Substitutions in a minibinder against a Flavobacteriales IPExxxVDY family protein

Target, an IPExxxVDY family protein from Flavobacteriales (possibly one domain of it): MAELLLYDDWIDFHLIGVNSSFNTSTQFIFHLNSTFDTRFQRINDLDIWLDDHTYYFETYEWLDEANKIDYHIIKNTPNQSDSQKNEVDLSNLFKESIILVPNYKDCNYIVKVSGWEDGIQNLPLPFVEKDFIKKIKKIEIDLIGVADRLVF

Starting binder, 93 residues: SQSERLLWKRVDFANLDQLEPYRQVMYFKRAFRILGQALKADPGNEEARERLRELFERAKAFVDAAKSDSPEAEAQKQEAKRIVEAIIAVLEQ

Predicted starting complex, target first:
Amino acid sequence: MAELLLYDDWIDFHLIGVNSSFNTSTQFIFHLNSTFDTRFQRINDLDIWLDDHTYYFETYEWLDEANKIDYHIIKNTPNQSDSQKNEVDLSNLFKESIILVPNYKDCNYIVKVSGWEDGIQNLPLPFVEKDFIKKIKKIEIDLIGVADRLVF
Amino acid sequence: SQSERLLWKRVDFANLDQLEPYRQVMYFKRAFRILGQALKADPGNEEARERLRELFERAKAFVDAAKSDSPEAEAQKQEAKRIVEAIIAVLEQ
């Protein structure tokens, strides 16, 4: 799979970790849209194939046409309703939750910012640390080892 | 079920040619990444493969029609060519 995507050639985005008091994504997105006048909408879940199981992550999208910036917000933990209770027990034996970006497990949301022009890392966030947004962290994409999960 | 890669089912090409050229190229790139991930997860997903073939036709048509009459238009053409080449590489596997 790495050969199909050529990781360095396809990384055209930067990542931000967010810690929000709203662990329910619909609440987080509703308050984000109303407080910061963003227009995130739910799209189909991001799916990750790992250890013979598919994990689904709630995903939201806002295409800011005025600034030519594409925003995605992905919940950092998988959708619990898609977990099959009767799956193989290997993951239960160690009981580690799958985290989309494991190095940032204290962030419940991952923000992907992409655009057409050079200077992708300078593309702005449409929100700040305030109220339900407790912390915003820049993610060092070269150091997380799972950047290919966000190539979508 | 075979629908575990949910994003690939939303890849469609309706009204794509009505978008600004830069948006078309960004959509080609996103669609390629989504369809590529779906085929990695299930190489036998013929529905995703057919959508990848349609993406190839649309991206190739964009490249063939590109005029390259500005630095921006040239960059758009070159990125679309890169996407076409990547699609071919996936389809030939």

Nothing here was measured: every structure and every effect on binding is a computed prediction.

1. Q: In binder helix 2, Tyr22 hydrogen-bonds to target Glu65 and rests against Lys68, while Arg30 forms a salt bridge with target Glu61. After p.Tyr22His and p.Arg30Tyr, is the binder predicted to bind more or less avidly? A: Much less avidly, it seems. The mutant has no reliable pose, so its contacts cannot be read. Losing the charge at 30 or shrinking the ring at 22 could be responsible. The starting design remains the parent sequence.

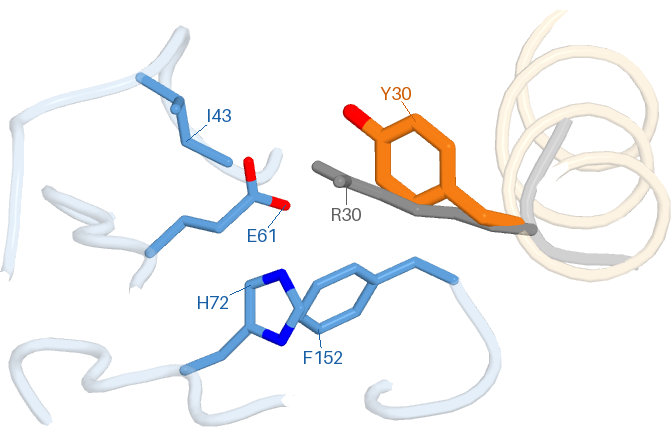
p.Arg30Tyr overlaid on the earlier pose near target Ile43, Glu61, His72 and Phe152, with the old side chain gray, the new one orange and target residues blue. These views use one predicted model apiece and draw its polar contacts as dashes; a bond that most other predictions lack is treated as absent in the text.

2. Q: Binder Met26, in helix 2, lies against target Gly115 and Trp116. Would p.Met26Tyr help or hurt the predicted interaction? A: Hurt, and the substitution is discarded. No trustworthy complex emerges. A broad, rigid ring may fit poorly where flexible methionine could adapt to the surface.

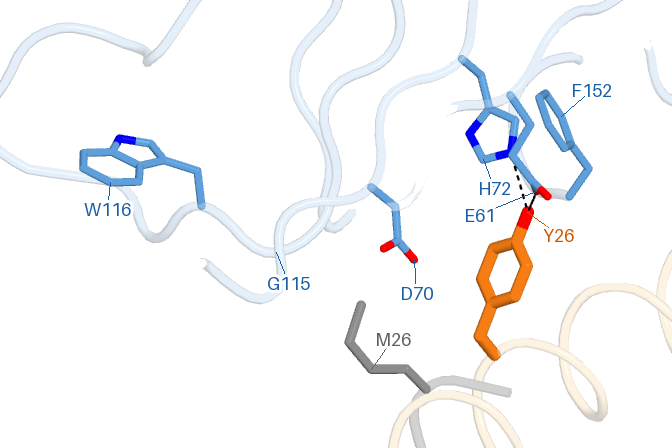
p.Met26Tyr with target Glu61, Asp70, His72, Gly115, Trp116 and Phe152.

3. Q: In binder helix 1, Arg5 meets target Asp47 through packing, a salt bridge and a backbone hydrogen bond, and Arg10 touches and hydrogen-bonds to target Asn44. Rank p.Arg5Phe with p.Arg10Lys against the parent sequence: which is predicted to bind more strongly? A: The parent sequence, by a wide margin, so it stays. The mutant's placement is uncertain. Phenylalanine cannot pair with aspartate, and lysine offers fewer hydrogen bonds than arginine, but the two effects cannot be separated.

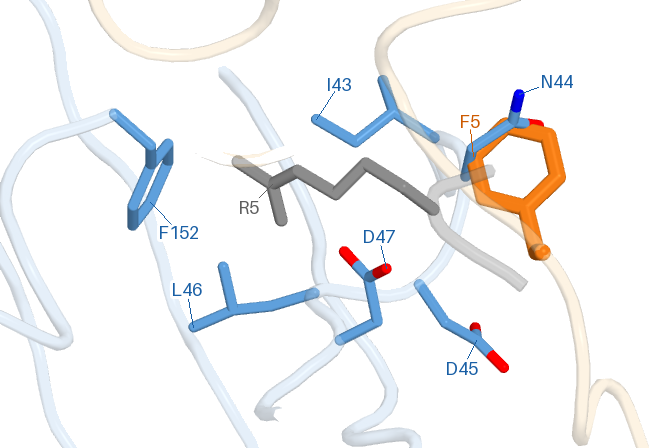
p.Arg5Phe overlaid on the earlier pose, with target Ile43 through Asp47 and Phe152.

4. Q: Binder Arg23, in helix 2, forms salt bridges with target Glu65 and Asp70. Does p.Arg23Tyr weaken predicted binding? A: Yes, greatly, and it is set aside. No convincing pose is found. This lone substitution suggests that the two carboxylates need a positive partner, which neutral tyrosine cannot supply.

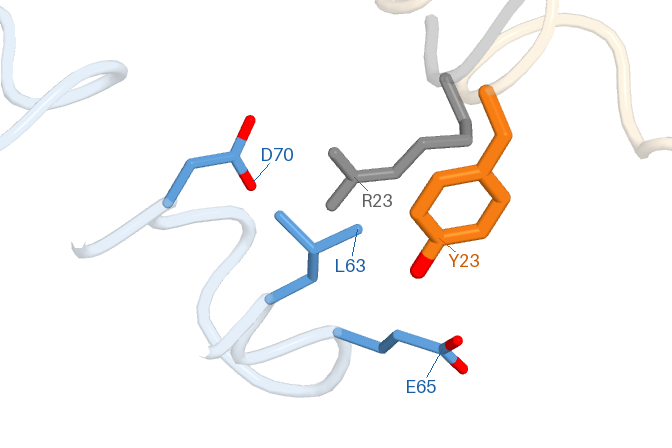
p.Arg23Tyr with target Leu63, Glu65 and Asp70.

5. Q: In binder helix 1, Glu4 has no lasting target contact, and Arg10 engages target Asn44. Is the mutant with p.Glu4Tyr and p.Arg10Leu predicted to bind more tightly than the parent sequence? A: No, about as tightly, and neither substitution is kept. Neither new residue holds a contact, but the binder shifts and its Arg30 gains a hydrogen bond to target Ser114. The Asn44 contact appears dispensable, perhaps because the new pose compensates.

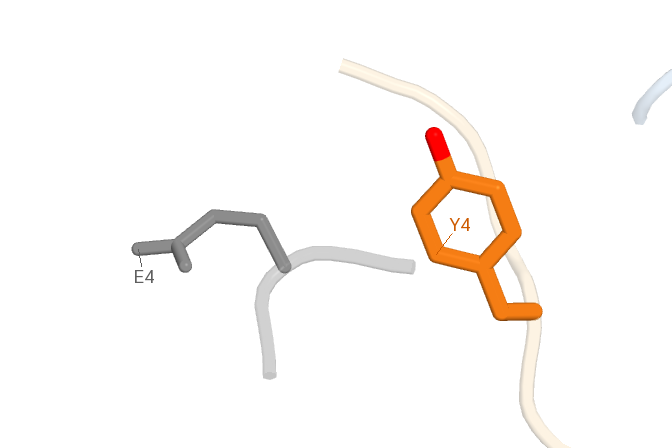
p.Glu4Tyr with the old binder overlaid on the new pose and no target residue near enough to draw.

6. Q: Binder Leu7, in helix 1, nestles against target Asn44 and Leu46. Would dropping p.Leu7Pro from the panel mean missing a better predicted binder? A: No, it is expected to bind about the same, and is left out. Pro7 makes no persistent contact. Elsewhere, binder Arg10 pairs with target Asp47, Arg23 reaches target Leu63, and Arg30 hydrogen-bonds to the backbone of target Phe152. These gains may offset the lost packing and proline's tendency to disrupt helices.

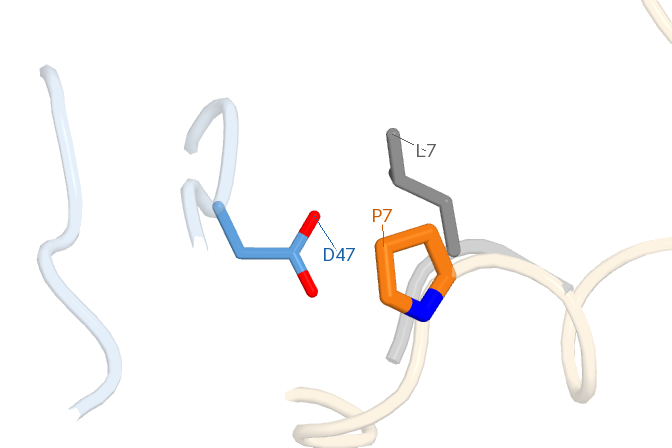
p.Leu7Pro near target Asp47, with the old binder overlaid on the new pose.

7. Q: Binder Leu7 still touches target Asn44 and Leu46, while Ala80 in helix 4 has no regular target partner. After p.Leu7Lys and p.Ala80Gly, is binding predicted to be more or less avid? A: More avid, it seems, and this mutant becomes the parent sequence. The pose shifts, and Lys7 hydrogen-bonds to the backbone of target Asp148 and Val151. Binder Arg10 gains a salt bridge with target Asp47, and Arg30 touches target Phe152 and bonds to its backbone. Lysine's amine plausibly suits the carbonyls near the target's C-terminus. Gly80 makes no contact, though it could contribute indirectly.

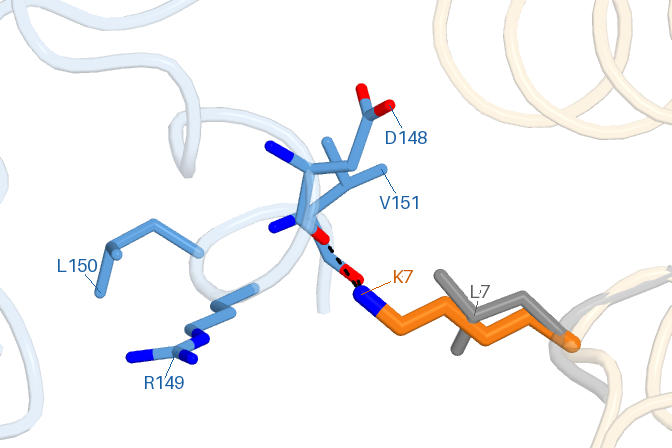
p.Leu7Lys beside target Asp148, Arg149, Leu150 and Val151, with the old binder overlaid on the new pose.

8. Q: In binder helix 4, Gln76 leans on target Trp116 and Val90 grazes target Leu4. Would p.Gln76Leu with p.Val90Met help or hurt the modelled interaction? A: Neither, really, so the parent sequence stands. Leu76 still meets Trp116, and Met90 only brushes target Glu3. Extra hydrophobic surface probably gains little at such peripheral sites.

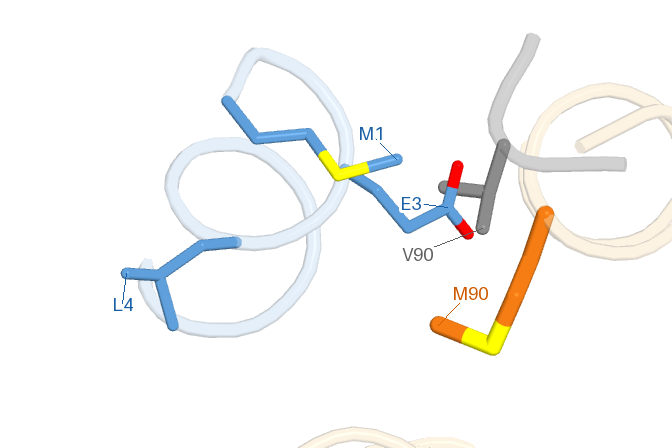
p.Val90Met with target Met1, Glu3 and Leu4.

9. Q: Binder Arg10 now pairs with target Asp47. Glu72, in binder helix 4, touches target Lys68 and Trp116 and forms a salt bridge with the lysine. Which is predicted to bind more strongly, the parent sequence or the mutant with p.Arg10His and p.Glu72Lys? A: The parent sequence, by far, and it is retained. His10 has no stable contact, while Lys72 pairs with target Glu117. The binder moves, its Met26 leaving target Trp116 and its Glu79 settling against that ring. One new salt bridge apparently cannot repay two lost ones and the rearrangement. Leucine was tolerated at 10, but in a parent sequence that lacked the Asp47 bridge from this position.

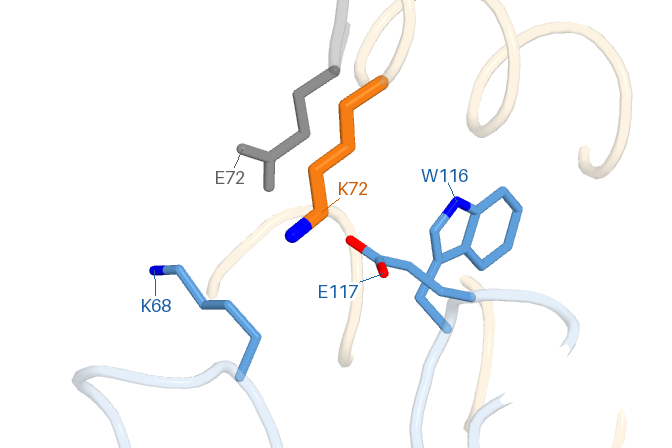
p.Glu72Lys with target Lys68, Trp116 and Glu117.

10. Q: Binder Arg5 has no consistent contact in the current pose. Does p.Arg5His weaken predicted binding? A: No, it is essentially unchanged, and Arg5 stays. His5 rests on target Trp49, but that contact seems to add little. With its original Asp47 bridge already gone, the arginine presumably had little to lose.

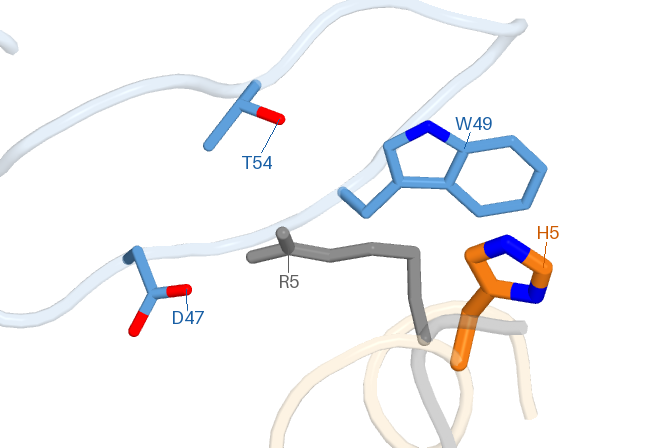
p.Arg5His with target Asp47, Trp49 and Thr54.

11. Q: Binder Leu39, in helix 2, has no sustained target contact, and Glu72 engages target Lys68 and Trp116. Is the mutant with p.Leu39Phe and p.Glu72Asp predicted to bind more tightly? A: No, just about as tightly, and it is not adopted. Phe39 finds no partner. The shorter Asp72 gives up both contacts and sits near the like charge of target Glu117, while binder Gln37 loses its hydrogen bond to target Asp148. The contacts do not explain the tie, though it suggests Glu72's bridge is not essential.

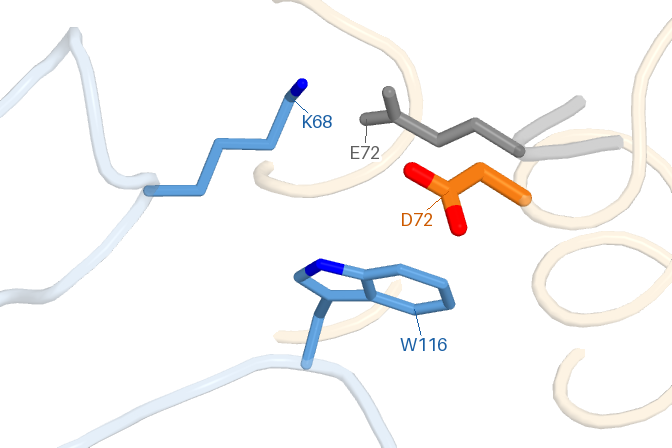
p.Glu72Asp with target Lys68 and Trp116.

12. Q: Binder Tyr22 bonds to target Glu65 and touches Lys68 and Trp116. Binder Arg30, though near positive target Lys112, pairs with Asp12, lies against Val151 and Phe152, and bonds to the Phe152 backbone. Would dropping p.Tyr22Gln with p.Arg30Trp mean missing a better predicted binder? A: No, drop it; predicted binding declines sharply. The mutant cannot be placed with confidence. As in mutant 1, an aromatic residue replaces Arg30 while position 22 loses its six-membered ring, so either loss may matter.

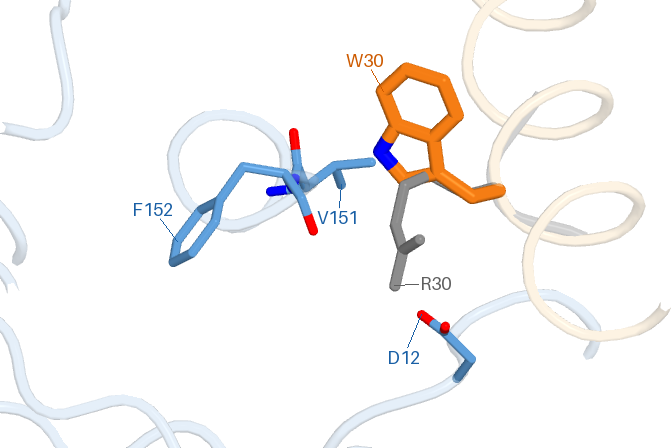
p.Arg30Trp overlaid on the earlier pose, with target Asp12, Val151 and Phe152.

13. Q: In binder helix 2, Met26 covers target Ser114, Gly115 and Trp116, and Gln37 hydrogen-bonds to target Asp148. After p.Met26Arg and p.Gln37Leu, is binding predicted to be more or less avid? A: More avid, it seems, and both enter the parent sequence. Arg26 forms a salt bridge with target Asp70, bonds to the Lys68 backbone and still touches Ser114. Leu37 rests against Asp148. Binder Lys29 gains a bridge to target Asp12, and Arg30 trades packing on target Phe152 for a bond to Ser114, while binder Tyr22 and Glu72 leave target Trp116. A flexible cation probably suits this acidic patch better than methionine or tyrosine, although Leu37 may share the credit.

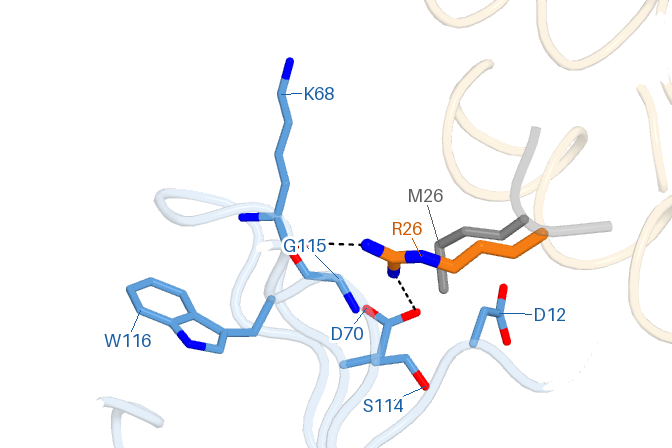
p.Met26Arg with target Asp12, Lys68, Asp70, Ser114, Gly115 and Trp116.

14. Q: Binder Tyr22 retains its hydrogen bond to target Glu65 and its packing against Lys68. Would p.Tyr22Phe help or hurt the predicted interaction? A: Help, and it joins the parent sequence. Phe22 keeps the Lys68 contact without the hydrogen bond. The ring against lysine's hydrocarbon chain therefore seems to be the useful part. The contacts alone do not explain the gain; perhaps the hydroxyl cost more to strip of water than its bond returned.

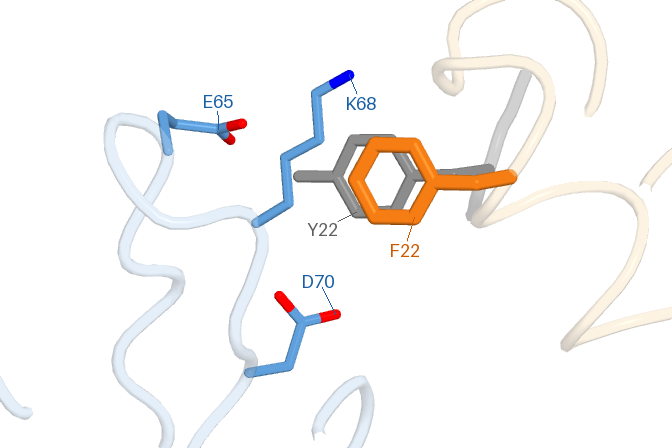
p.Tyr22Phe with target Glu65, Lys68 and Asp70.

15. Q: Binder Arg23 touches target Leu63 and Asp70 and bridges to Glu65 and Asp70. Binder Arg26 also pairs with Asp70 and touches target Ser114. Rank p.Arg23Gln with p.Arg26Lys against the parent sequence: which is predicted to bind more strongly? A: The parent sequence, by a large margin, and it is kept. The mutant yields no dependable pose. Neutralizing position 23 may be enough, as mutant 4 suggests, so lysine at 26 cannot be judged separately.

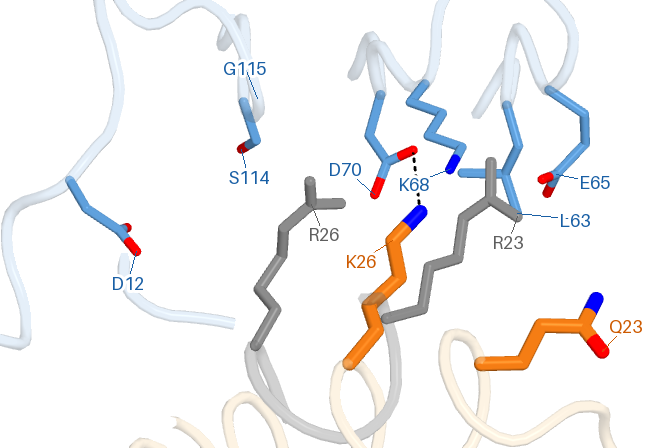
p.Arg23Gln and p.Arg26Lys with target Asp12, Leu63, Glu65, Lys68, Asp70, Ser114 and Gly115.

The best design is mutant 14, carrying p.Leu7Lys, p.Tyr22Phe, p.Met26Arg, p.Gln37Leu and p.Ala80Gly. It has a confidently modelled interface and is predicted to bind far better than the starting binder.

Final binder: SQSERLKWKRVDFANLDQLEPFRQVRYFKRAFRILGLALKADPGNEEARERLRELFERAKAFVDAAKSDSPEAEAQKQEGKRIVEAIIAVLEQ

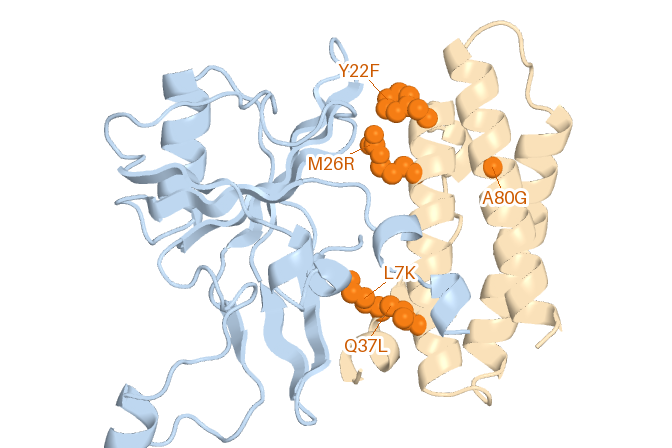
The final complex, with the target pale blue, the binder pale orange and side chains that differ from the start as orange spheres.

For this target, the predictions favor a positively charged face on binder helix 2: Arg23 against target Glu65 and Asp70, Arg26 against Asp70, and Lys29 and Arg30 against Asp12. Arg23 has the most direct support. Beside these, position 22 does best with phenylalanine on target Lys68. In helix 1, they favor Lys7, which in the final model bonds to the backbone of target Arg149 and Val151, and Arg10 opposite target Asp47.

The final model also surrounds target Trp10 with binder Lys29, Phe32, Arg33, Arg82, Ile83 and Ala86, and pairs Arg33 with target Asp148, though none of these positions was varied. Binder Leu37 ends up against target Leu5, suggesting a nonpolar side chain suits that spot.

The predictions argue against neutralizing binder position 23 or putting tyrosine at 26. Less certainly, because the substitutions came in pairs, they discourage aromatics at 30, histidine or glutamine at 22, and histidine at 10 together with lysine at 72. The extra hydrophobic surface tried at 4, 39, 76 and 90 brings no predicted gain.